Biochemist: The target is the antitoxin component of a toxin-antitoxin system from Eubacteriales, a ribbon-helix-helix domain protein. Its sequence, possibly a single domain, is: MVKDAYDMFFKNISMQFHDDSLVNALVEDAEELAKYGEKRVALENFLENVLANEVTISKEAVTLAEKAFSDAPNDYDIEIINELKKTDVT

The starting design is a 90-residue minibinder: SRESLARRLRYFRNLMEELEDFLPQAKRYLRRTDDDDLRRKLEDVIDEVRDKIDDYRRFANEENVQEIIDDAIKLYKKILPVLFEFRRSQ

In silico complex, binder last:
Amino acid sequence: MVKDAYDMFFKNISMQFHDDSLVNALVEDAEELAKYGEKRVALENFLENVLANEVTISKEAVTLAEKAFSDAPNDYDIEIINELKKTDVT
Amino acid sequence: SRESLARRLRYFRNLMEELEDFLPQAKRYLRRTDDDDLRRKLEDVIDEVRDKIDDYRRFANEENVQEIIDDAIKLYKKILPVLFEFRRSQ
Repeated sequence: MVKDAYDMFFKNISMQFHDDSLVNALVEDAEELAKYGEKRVALENFLENVLANEVTISKEAVTLAEKAFSDAPNDYDIEIINELKKTDVT
Repeated sequence: SRESLARRLRYFRNLMEELEDFLPQAKRYLRRTDDDDLRRKLEDVIDEVRDKIDDYRRFANEENVQEIIDDAIKLYKKILPVLFEFRRSQ
């Protein structure tokens, strides 16, 4: 996983969703999963829950997530990025 | 929706593959450890992951897949500290 892009993704999320209790809980789950080095599972779980809860993230955030996966994407990573690109962002 | 459910099912399958990738790694560590406490932790984790994957695959369906995903994420959070401890001991 491209670790700099992963960190920039969550920085972007924190800036956009300051004081959003749902998103903050999702970020905490991702932090717990990533604490021991499993950043792929953390990002996958975060993005799946973003889609499931109909949270709209910025195009910049989607680009950062795509970059974070770009060194070794699996089929699910490609699919969820494509689904996020379909989401209209303001 | 049917599209959201289809994505959750694909996420479930991806998560099962990621859990399965854990098993050969843990078994390799088990063969290399001299620490009886760490060995016991690894054995317990291997047994739990194996049993849980079998249960998840047997019982997962469209009605319960979200509950199963949530349980699998809890399992990840439980096993990751054990892997980290073992990786540090190498």

Where do they meet?

Structural biologist: All structures and outcomes here are computed predictions, not experimental measurements. The site is mostly helical and rich in acidic residues. On binder helix 1, Arg7 and Arg8 form salt bridges with target Glu48, Arg10 pairs with target Glu79, and Tyr11 lies against target Glu44, Asn45, Glu48 and Tyr76. On binder helix 3, Ile73, Tyr76, Leu80, Pro81 and Phe84 cover a more hydrophobic patch around target Leu33, Tyr36 and Val41. Each chain has its own Tyr76.

Biochemist: Characterise the combined effect of Glu18Leu, Arg57Lys, Gln66Tyr and Phe84His on binding.

Structural biologist: Favourable: predicted binding improves, and this variant becomes the running best. On helix 1, Glu18Leu removes a negative charge near target Glu44 and leaves a leucine grazing target Val41. On helix 3, Tyr66 brushes target Glu48, while His84 preserves the contact with target Tyr36. Position 57, on helix 2, has no lasting contact either way. Elsewhere, binder Ser4 and Arg7 gain contacts, though Arg7 stops packing against target Glu48 and binder Asn14 loses its hydrogen bonds. Relief of repulsion may help, but no edit is isolated.

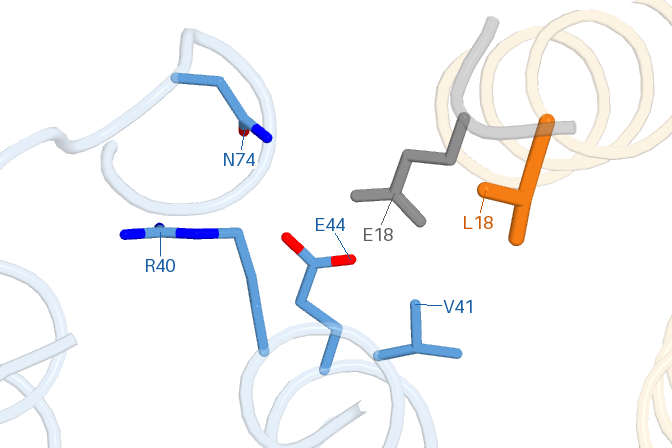
Glu18Leu, with the old side chain in gray, the new one in orange, and target Arg40, Val41, Glu44 and Asn74 in blue. Only one of the repeated predictions is pictured each time, with dashes for its possible hydrogen bonds; only those that persist from model to model count as bonds in the text.

Biochemist: How does Arg10Phe compare with the running best in affinity?

Structural biologist: It is predicted to fall far short. Binder Arg10 lies along target Asp75, Tyr76 and Glu79, forming a salt bridge with the last. With phenylalanine, the binder has no reliable placement. A rigid aromatic ring may fit this acidic spot poorly, but there are no new contacts to confirm that.

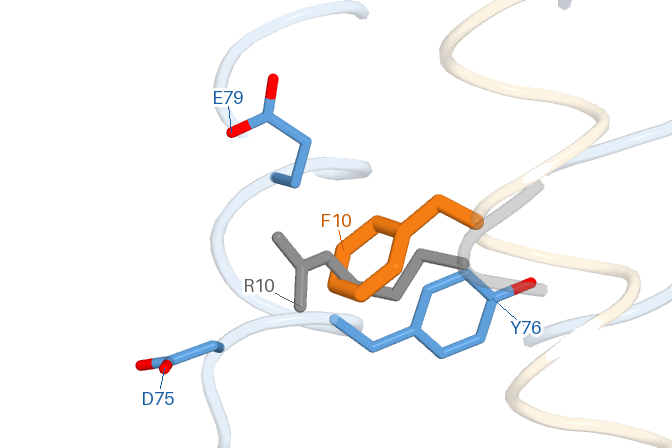
Arg10Phe beside target Asp75, Tyr76 and Glu79.

Biochemist: Is the binder's Tyr76Lys variant better, worse or the same?

Structural biologist: Far worse in predicted binding. This helix 3 tyrosine rests against target Glu38 and Val41 and hydrogen-bonds to Glu38. Lysine makes a salt bridge with Glu38 but loses Val41, suggesting that charge pairing cannot replace the ring's broad packing surface.

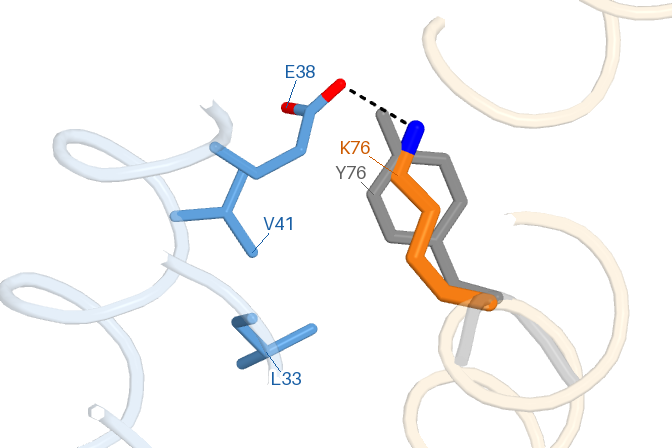
Binder Tyr76Lys beside target Leu33, Glu38 and Val41.

Biochemist: Do Arg10Tyr, Tyr66Phe, Ile73Ala and Arg88Glu together render the binder more or less effective?

Structural biologist: Much less effective, by prediction, with no dependable bound arrangement. The edits put a ring where binder Arg10 meets target Glu79, remove a hydroxyl near target Glu48, and shorten the side chain resting on target Asn45. Binder Arg88 has no stable contact to lose. Their contributions cannot be separated.

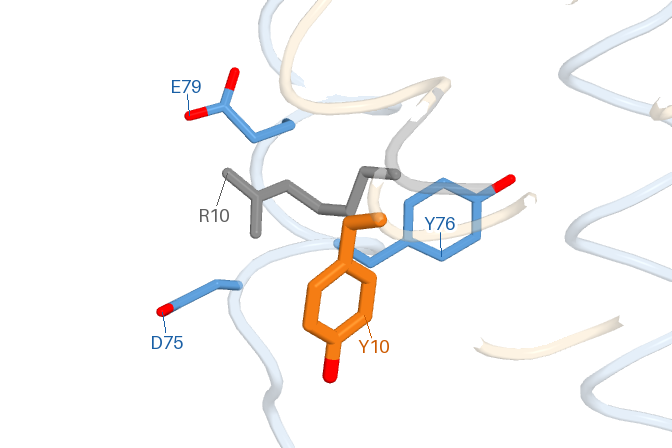
Arg10Tyr beside target Asp75, Tyr76 and Glu79.

Biochemist: Characterise the effect of Glu3Leu, Arg8Gln, Arg10Ile and Leu80Met.

Structural biologist: Strongly unfavourable: modelled binding suffers, and the binder shifts. Its position 3 trades a salt bridge with target Lys86 for contact with target Leu51, and its position 8 lets go of target Glu48. Binder Ile10 retains only target Tyr76, and Met80 only target Tyr36. With losses on both contacting helices, no single edit can be blamed.

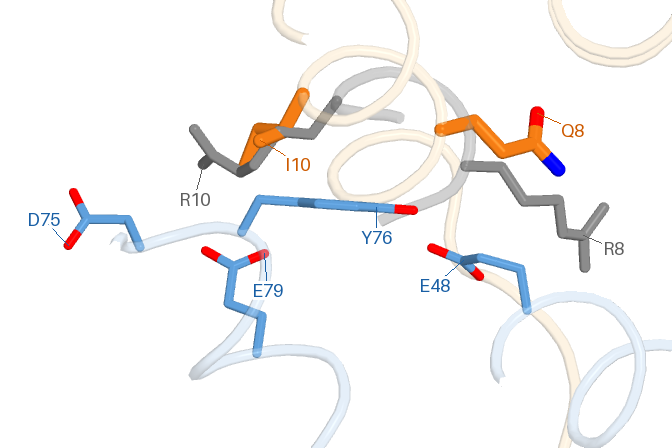
Arg10Ile and Arg8Gln with target Glu48, Asp75, Tyr76 and Glu79.

Biochemist: How does Tyr11Pro compare with the running best?

Structural biologist: Its predicted affinity falls far short. Binder Tyr11 nestles among target Glu44, Asn45, Glu48 and Tyr76 and hydrogen-bonds to Asn45, whereas the proline variant has no convincing placement. Proline has little reach and lacks the backbone amide hydrogen that a helix uses, so it probably both removes packing and distorts helix 1.

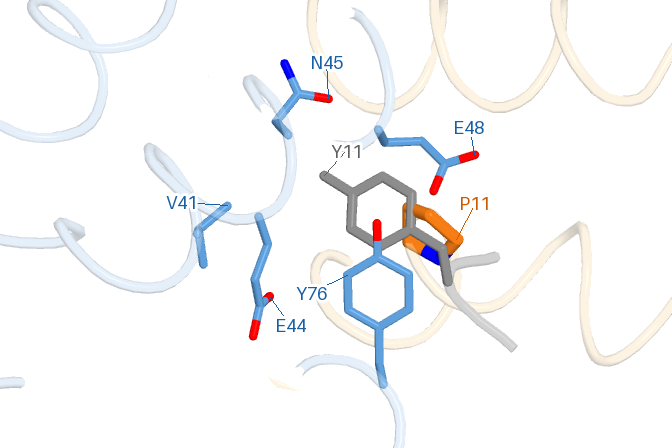
Tyr11Pro, laid onto the earlier design's pose, with target Val41, Glu44, Asn45, Glu48 and Tyr76.

Biochemist: Is Arg10Tyr alone better, worse or the same?

Structural biologist: Far worse, as computed. Binder Tyr10 still touches target Tyr76, but not Asp75 or Glu79. The binder moves, separating its Ser4 and Arg7 from target Glu83 and its Tyr11 from target Glu44. Together with the phenylalanine result, this suggests that a bulky ring here disturbs the seating of helix 1.

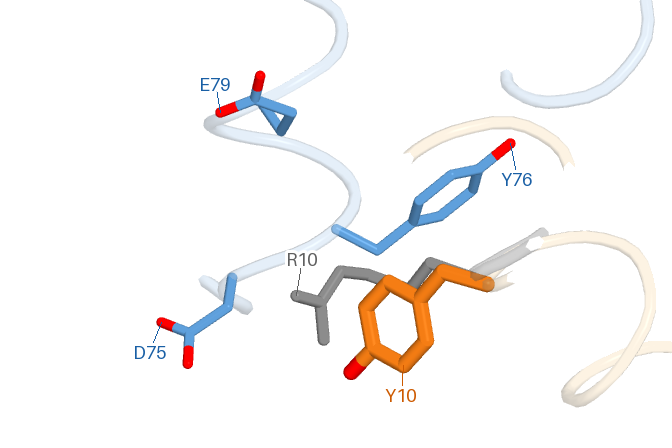
Arg10Tyr with target Asp75, Tyr76 and Glu79.

Biochemist: Do Arg7Phe, Ile73Gly, Tyr76Asp and Leu80Val make the binder more or less effective?

Structural biologist: Far less effective in the prediction, which yields no trustworthy pose. Phenylalanine cannot reproduce binder Arg7's salt bridges with target Glu48 and Glu83. On helix 3, glycine and valine offer less packing surface, and aspartate would bring a like charge near target Glu38. Any of these could contribute.

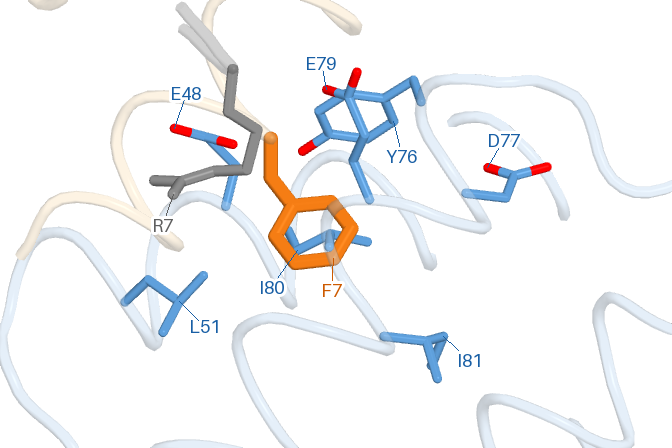
Arg7Phe, laid onto the earlier design's pose, with target residues including Glu48, Leu51, Tyr76, Glu79 and Ile80.

Biochemist: Characterise the effect of Asp70Gln.

Structural biologist: Favourable: computed binding improves, and the edit joins the running best. On helix 3, aspartate only skims target Asn49, while glutamine hydrogen-bonds to target Asn45 and Asn49. Binder Tyr66 also gains a hydrogen bond to Asn49, although binder Tyr11 loses its bond to the Asn45 side chain. Glutamine's longer, neutral amide can both donate and accept hydrogen bonds, which probably suits these asparagines.

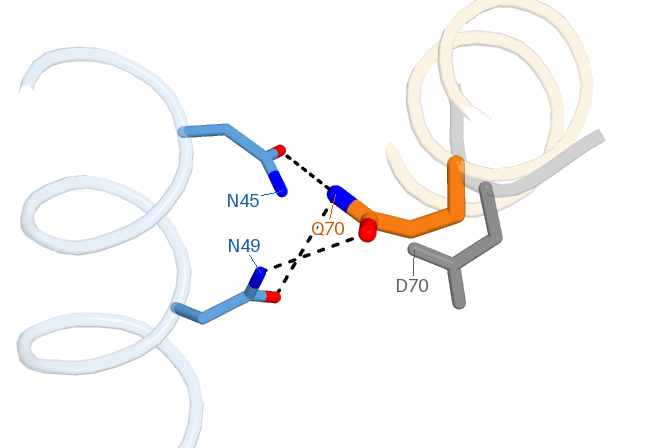
Asp70Gln beside target Asn45 and Asn49.

Biochemist: How does Arg10Ile alone compare with this running best?

Structural biologist: It outperforms it in predicted affinity and is carried forward. Isoleucine stays against target Asp75 and Tyr76 while giving up Glu79, and binder Arg13 gains a salt bridge with Asp75. So the Glu79 bridge is dispensable here, and the aromatic variants more likely suffer from their shape. The earlier variant containing Arg10Ile has other edits and lacks Gln70, which shows how little a combination can say about one member.

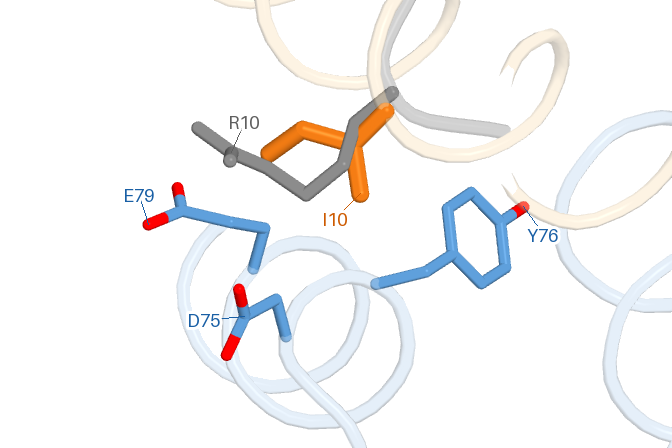
Arg10Ile beside target Asp75, Tyr76 and Glu79.

Biochemist: Is Ile73Thr better, worse or the same?

Structural biologist: Worse in modelled binding. Either side chain on helix 3 contacts target Asn45. Binder Tyr11 gains packing against that asparagine, while binder Tyr66 loses target Glu48. The smaller, more polar threonine may fill the space less well, but the contacts do not clearly explain the decline.

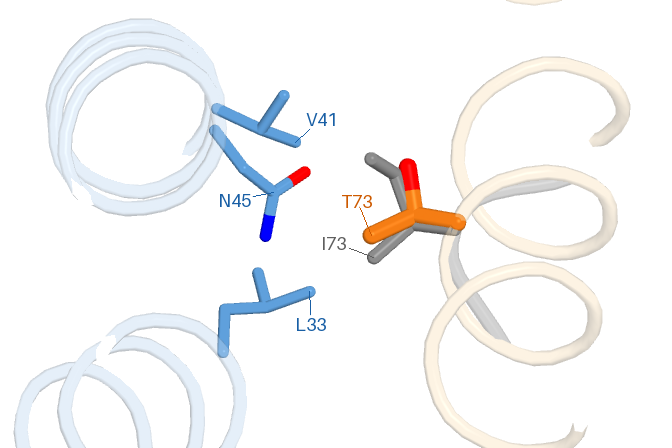
Ile73Thr beside target Leu33, Val41 and Asn45.

Biochemist: Does Tyr11Met render the binder more or less effective?

Structural biologist: About equally effective, by prediction, so tyrosine stays. Methionine lies against target Glu44, Asn45, Glu48 and Tyr76 without tyrosine's hydrogen bond to the Asn45 backbone. Binder Arg8 gains packing against target Glu48, while binder Arg13 loses its salt bridge and binder Tyr76 loses target Val41. A large hydrophobic side chain appears sufficient here.

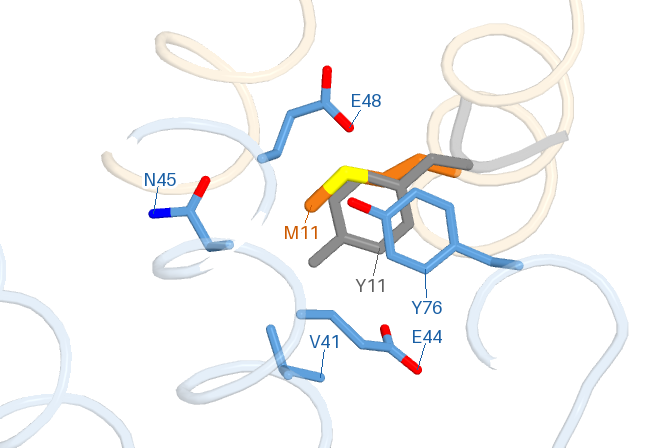
Tyr11Met among target Val41, Glu44, Asn45, Glu48 and Tyr76.

Biochemist: Characterise the effect of Ile73Arg.

Structural biologist: Unfavourable: predicted binding suffers greatly. Arginine keeps the contact with target Asn45, adds a hydrogen bond to it, and forms a salt bridge with target Asp29. However, binder Gln70 loses its bond to Asn45, and binder Tyr66 leaves target Glu48. The long, charged side chain may disrupt its neighbours and be costly to withdraw from water, outweighing its new contacts.

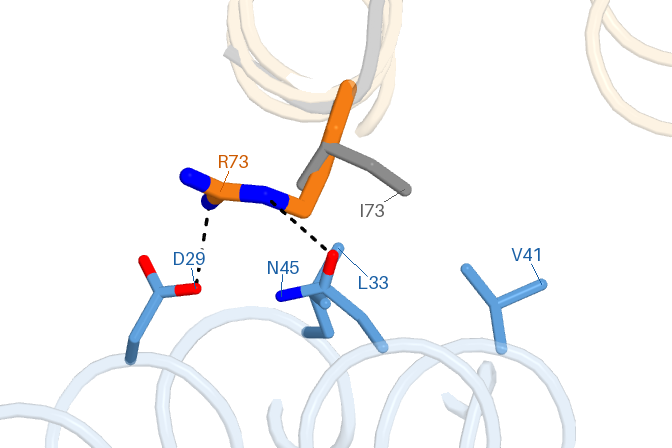
Ile73Arg beside target Asp29, Leu33, Val41 and Asn45.

Biochemist: How does Leu30Tyr compare with the running best?

Structural biologist: It matches it closely in computed affinity and is not kept. Neither residue at this helix 1 position makes lasting contact with the target, which probably explains the tolerance.

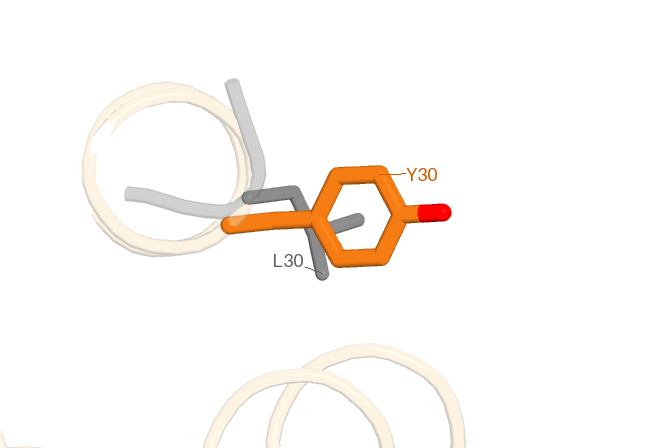
Leu30Tyr, with no target residue close enough to be drawn.

Biochemist: Is Phe59Glu better, worse or the same?

Structural biologist: About the same in predicted binding, so the running best stands. The chemical change is large, but this helix 2 position does not engage the target before or after.

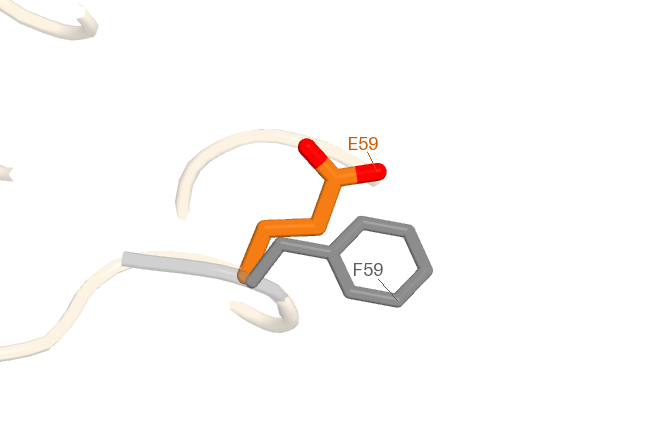
Phe59Glu, with no target residue near enough to appear.

Biochemist: Does Leu80Lys make the binder more or less effective?

Structural biologist: Much less effective, as modelled. On helix 3, leucine spans target Leu33, Tyr36 and Glu38. Lysine keeps Tyr36 and Glu38 and adds a salt bridge with the latter, but loses Leu33. As at binder position 76, pairing with that glutamate seems a poor exchange for hydrophobic packing.

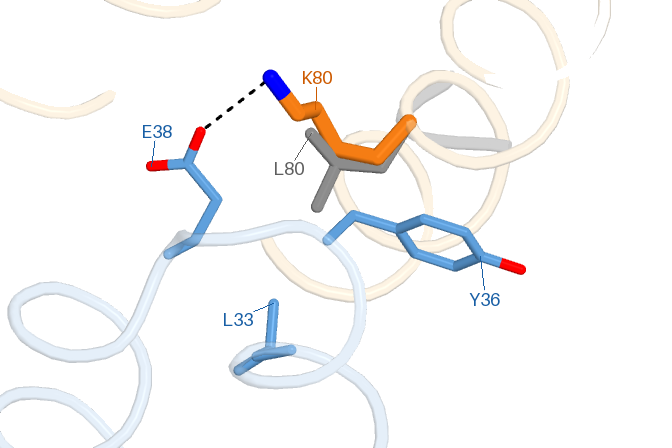
Leu80Lys beside target Leu33, Tyr36 and Glu38.

Biochemist: Characterise the effect of Tyr11Phe.

Structural biologist: Neutral: expected binding is essentially unaltered, and the edit is not adopted. Phenylalanine contacts target Glu44, Asn45, Glu48 and Tyr76 but has no hydroxyl for the backbone hydrogen bond. Binder Arg13 again loses target Asp75, and binder Tyr76 loses target Val41. Like methionine, it suggests that filling this space matters more than that hydrogen bond.

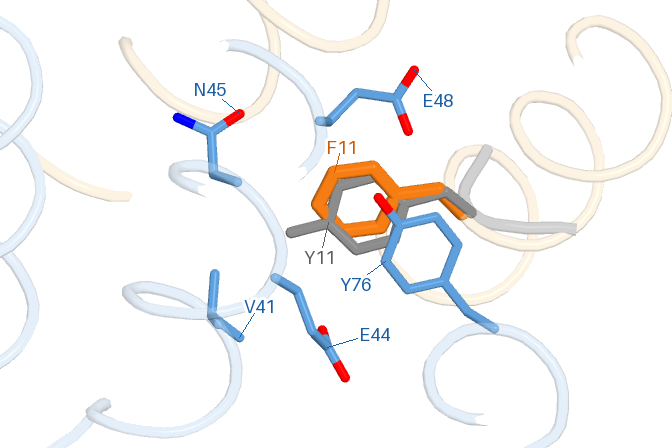
Tyr11Phe among target Val41, Glu44, Asn45, Glu48 and Tyr76.

Biochemist: How does the variant with Glu3Val, Leu18Ile, Gln70Ile and Tyr76Gln compare?

Structural biologist: It falls far short of the running best in predicted affinity. Binder position 3 loses its salt bridge with target Lys86, and position 70 its hydrogen bonds to target Asn45 and Asn49. Binder Gln76 bonds to Asn45 but abandons target Leu33, Glu38 and Val41. The binder's Ile18 settles against target Val41 and its Tyr11 gains contacts, while its Ser4 and Arg7 lose some. The losses apparently dominate, though no edit is isolated.

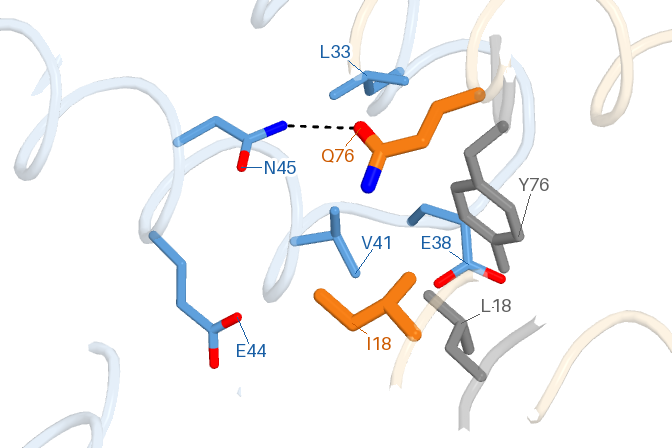
Binder Tyr76Gln and Leu18Ile with target Leu33, Glu38, Val41, Glu44 and Asn45.

Biochemist: Which design is best overall?

Structural biologist: The one carrying Arg10Ile, Glu18Leu, Arg57Lys, Gln66Tyr, Asp70Gln and Phe84His. It is predicted to bind far better than the start, and its interface is modelled with confidence. Its sequence is: SRESLARRLIYFRNLMELLEDFLPQAKRYLRRTDDDDLRRKLEDVIDEVRDKIDDYKRFANEENVYEIIQDAIKLYKKILPVLHEFRRSQ

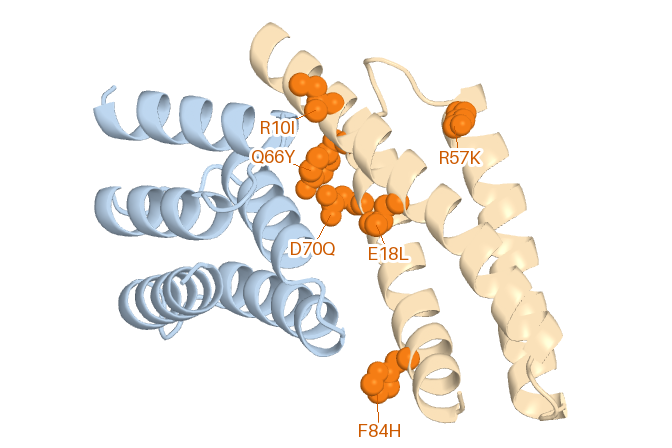
The whole final complex, with the target in pale blue, the binder in pale orange, and side chains that differ from the start as orange spheres.

Biochemist: What does this target want from a binder?

Structural biologist: On binder helix 1, the predictions favour isoleucine at position 10, against target Asp75 and Tyr76, and a large side chain at 11, where tyrosine, phenylalanine and methionine serve about equally. Around them, the best design pairs Arg7, Arg8 and Arg13 with the target's acidic residues and Glu3 with target Lys86, though none is tested alone.

On binder helix 3, they favour glutamine at 70 for hydrogen bonds to target Asn45 and Asn49, isoleucine at 73, and tyrosine at 76 with leucine at 80 to cover the patch formed by target Leu33, Tyr36 and Val41. Binder Leu18, Lys57, Tyr66 and His84 are supported only as a group.

They disfavour aromatic rings at binder position 10, proline at 11, threonine or arginine at 73, and lysine at 76 or 80. Acidic as this target is, the predictions favour keeping the hydrophobic packing of helix 3 over trading it for salt bridges.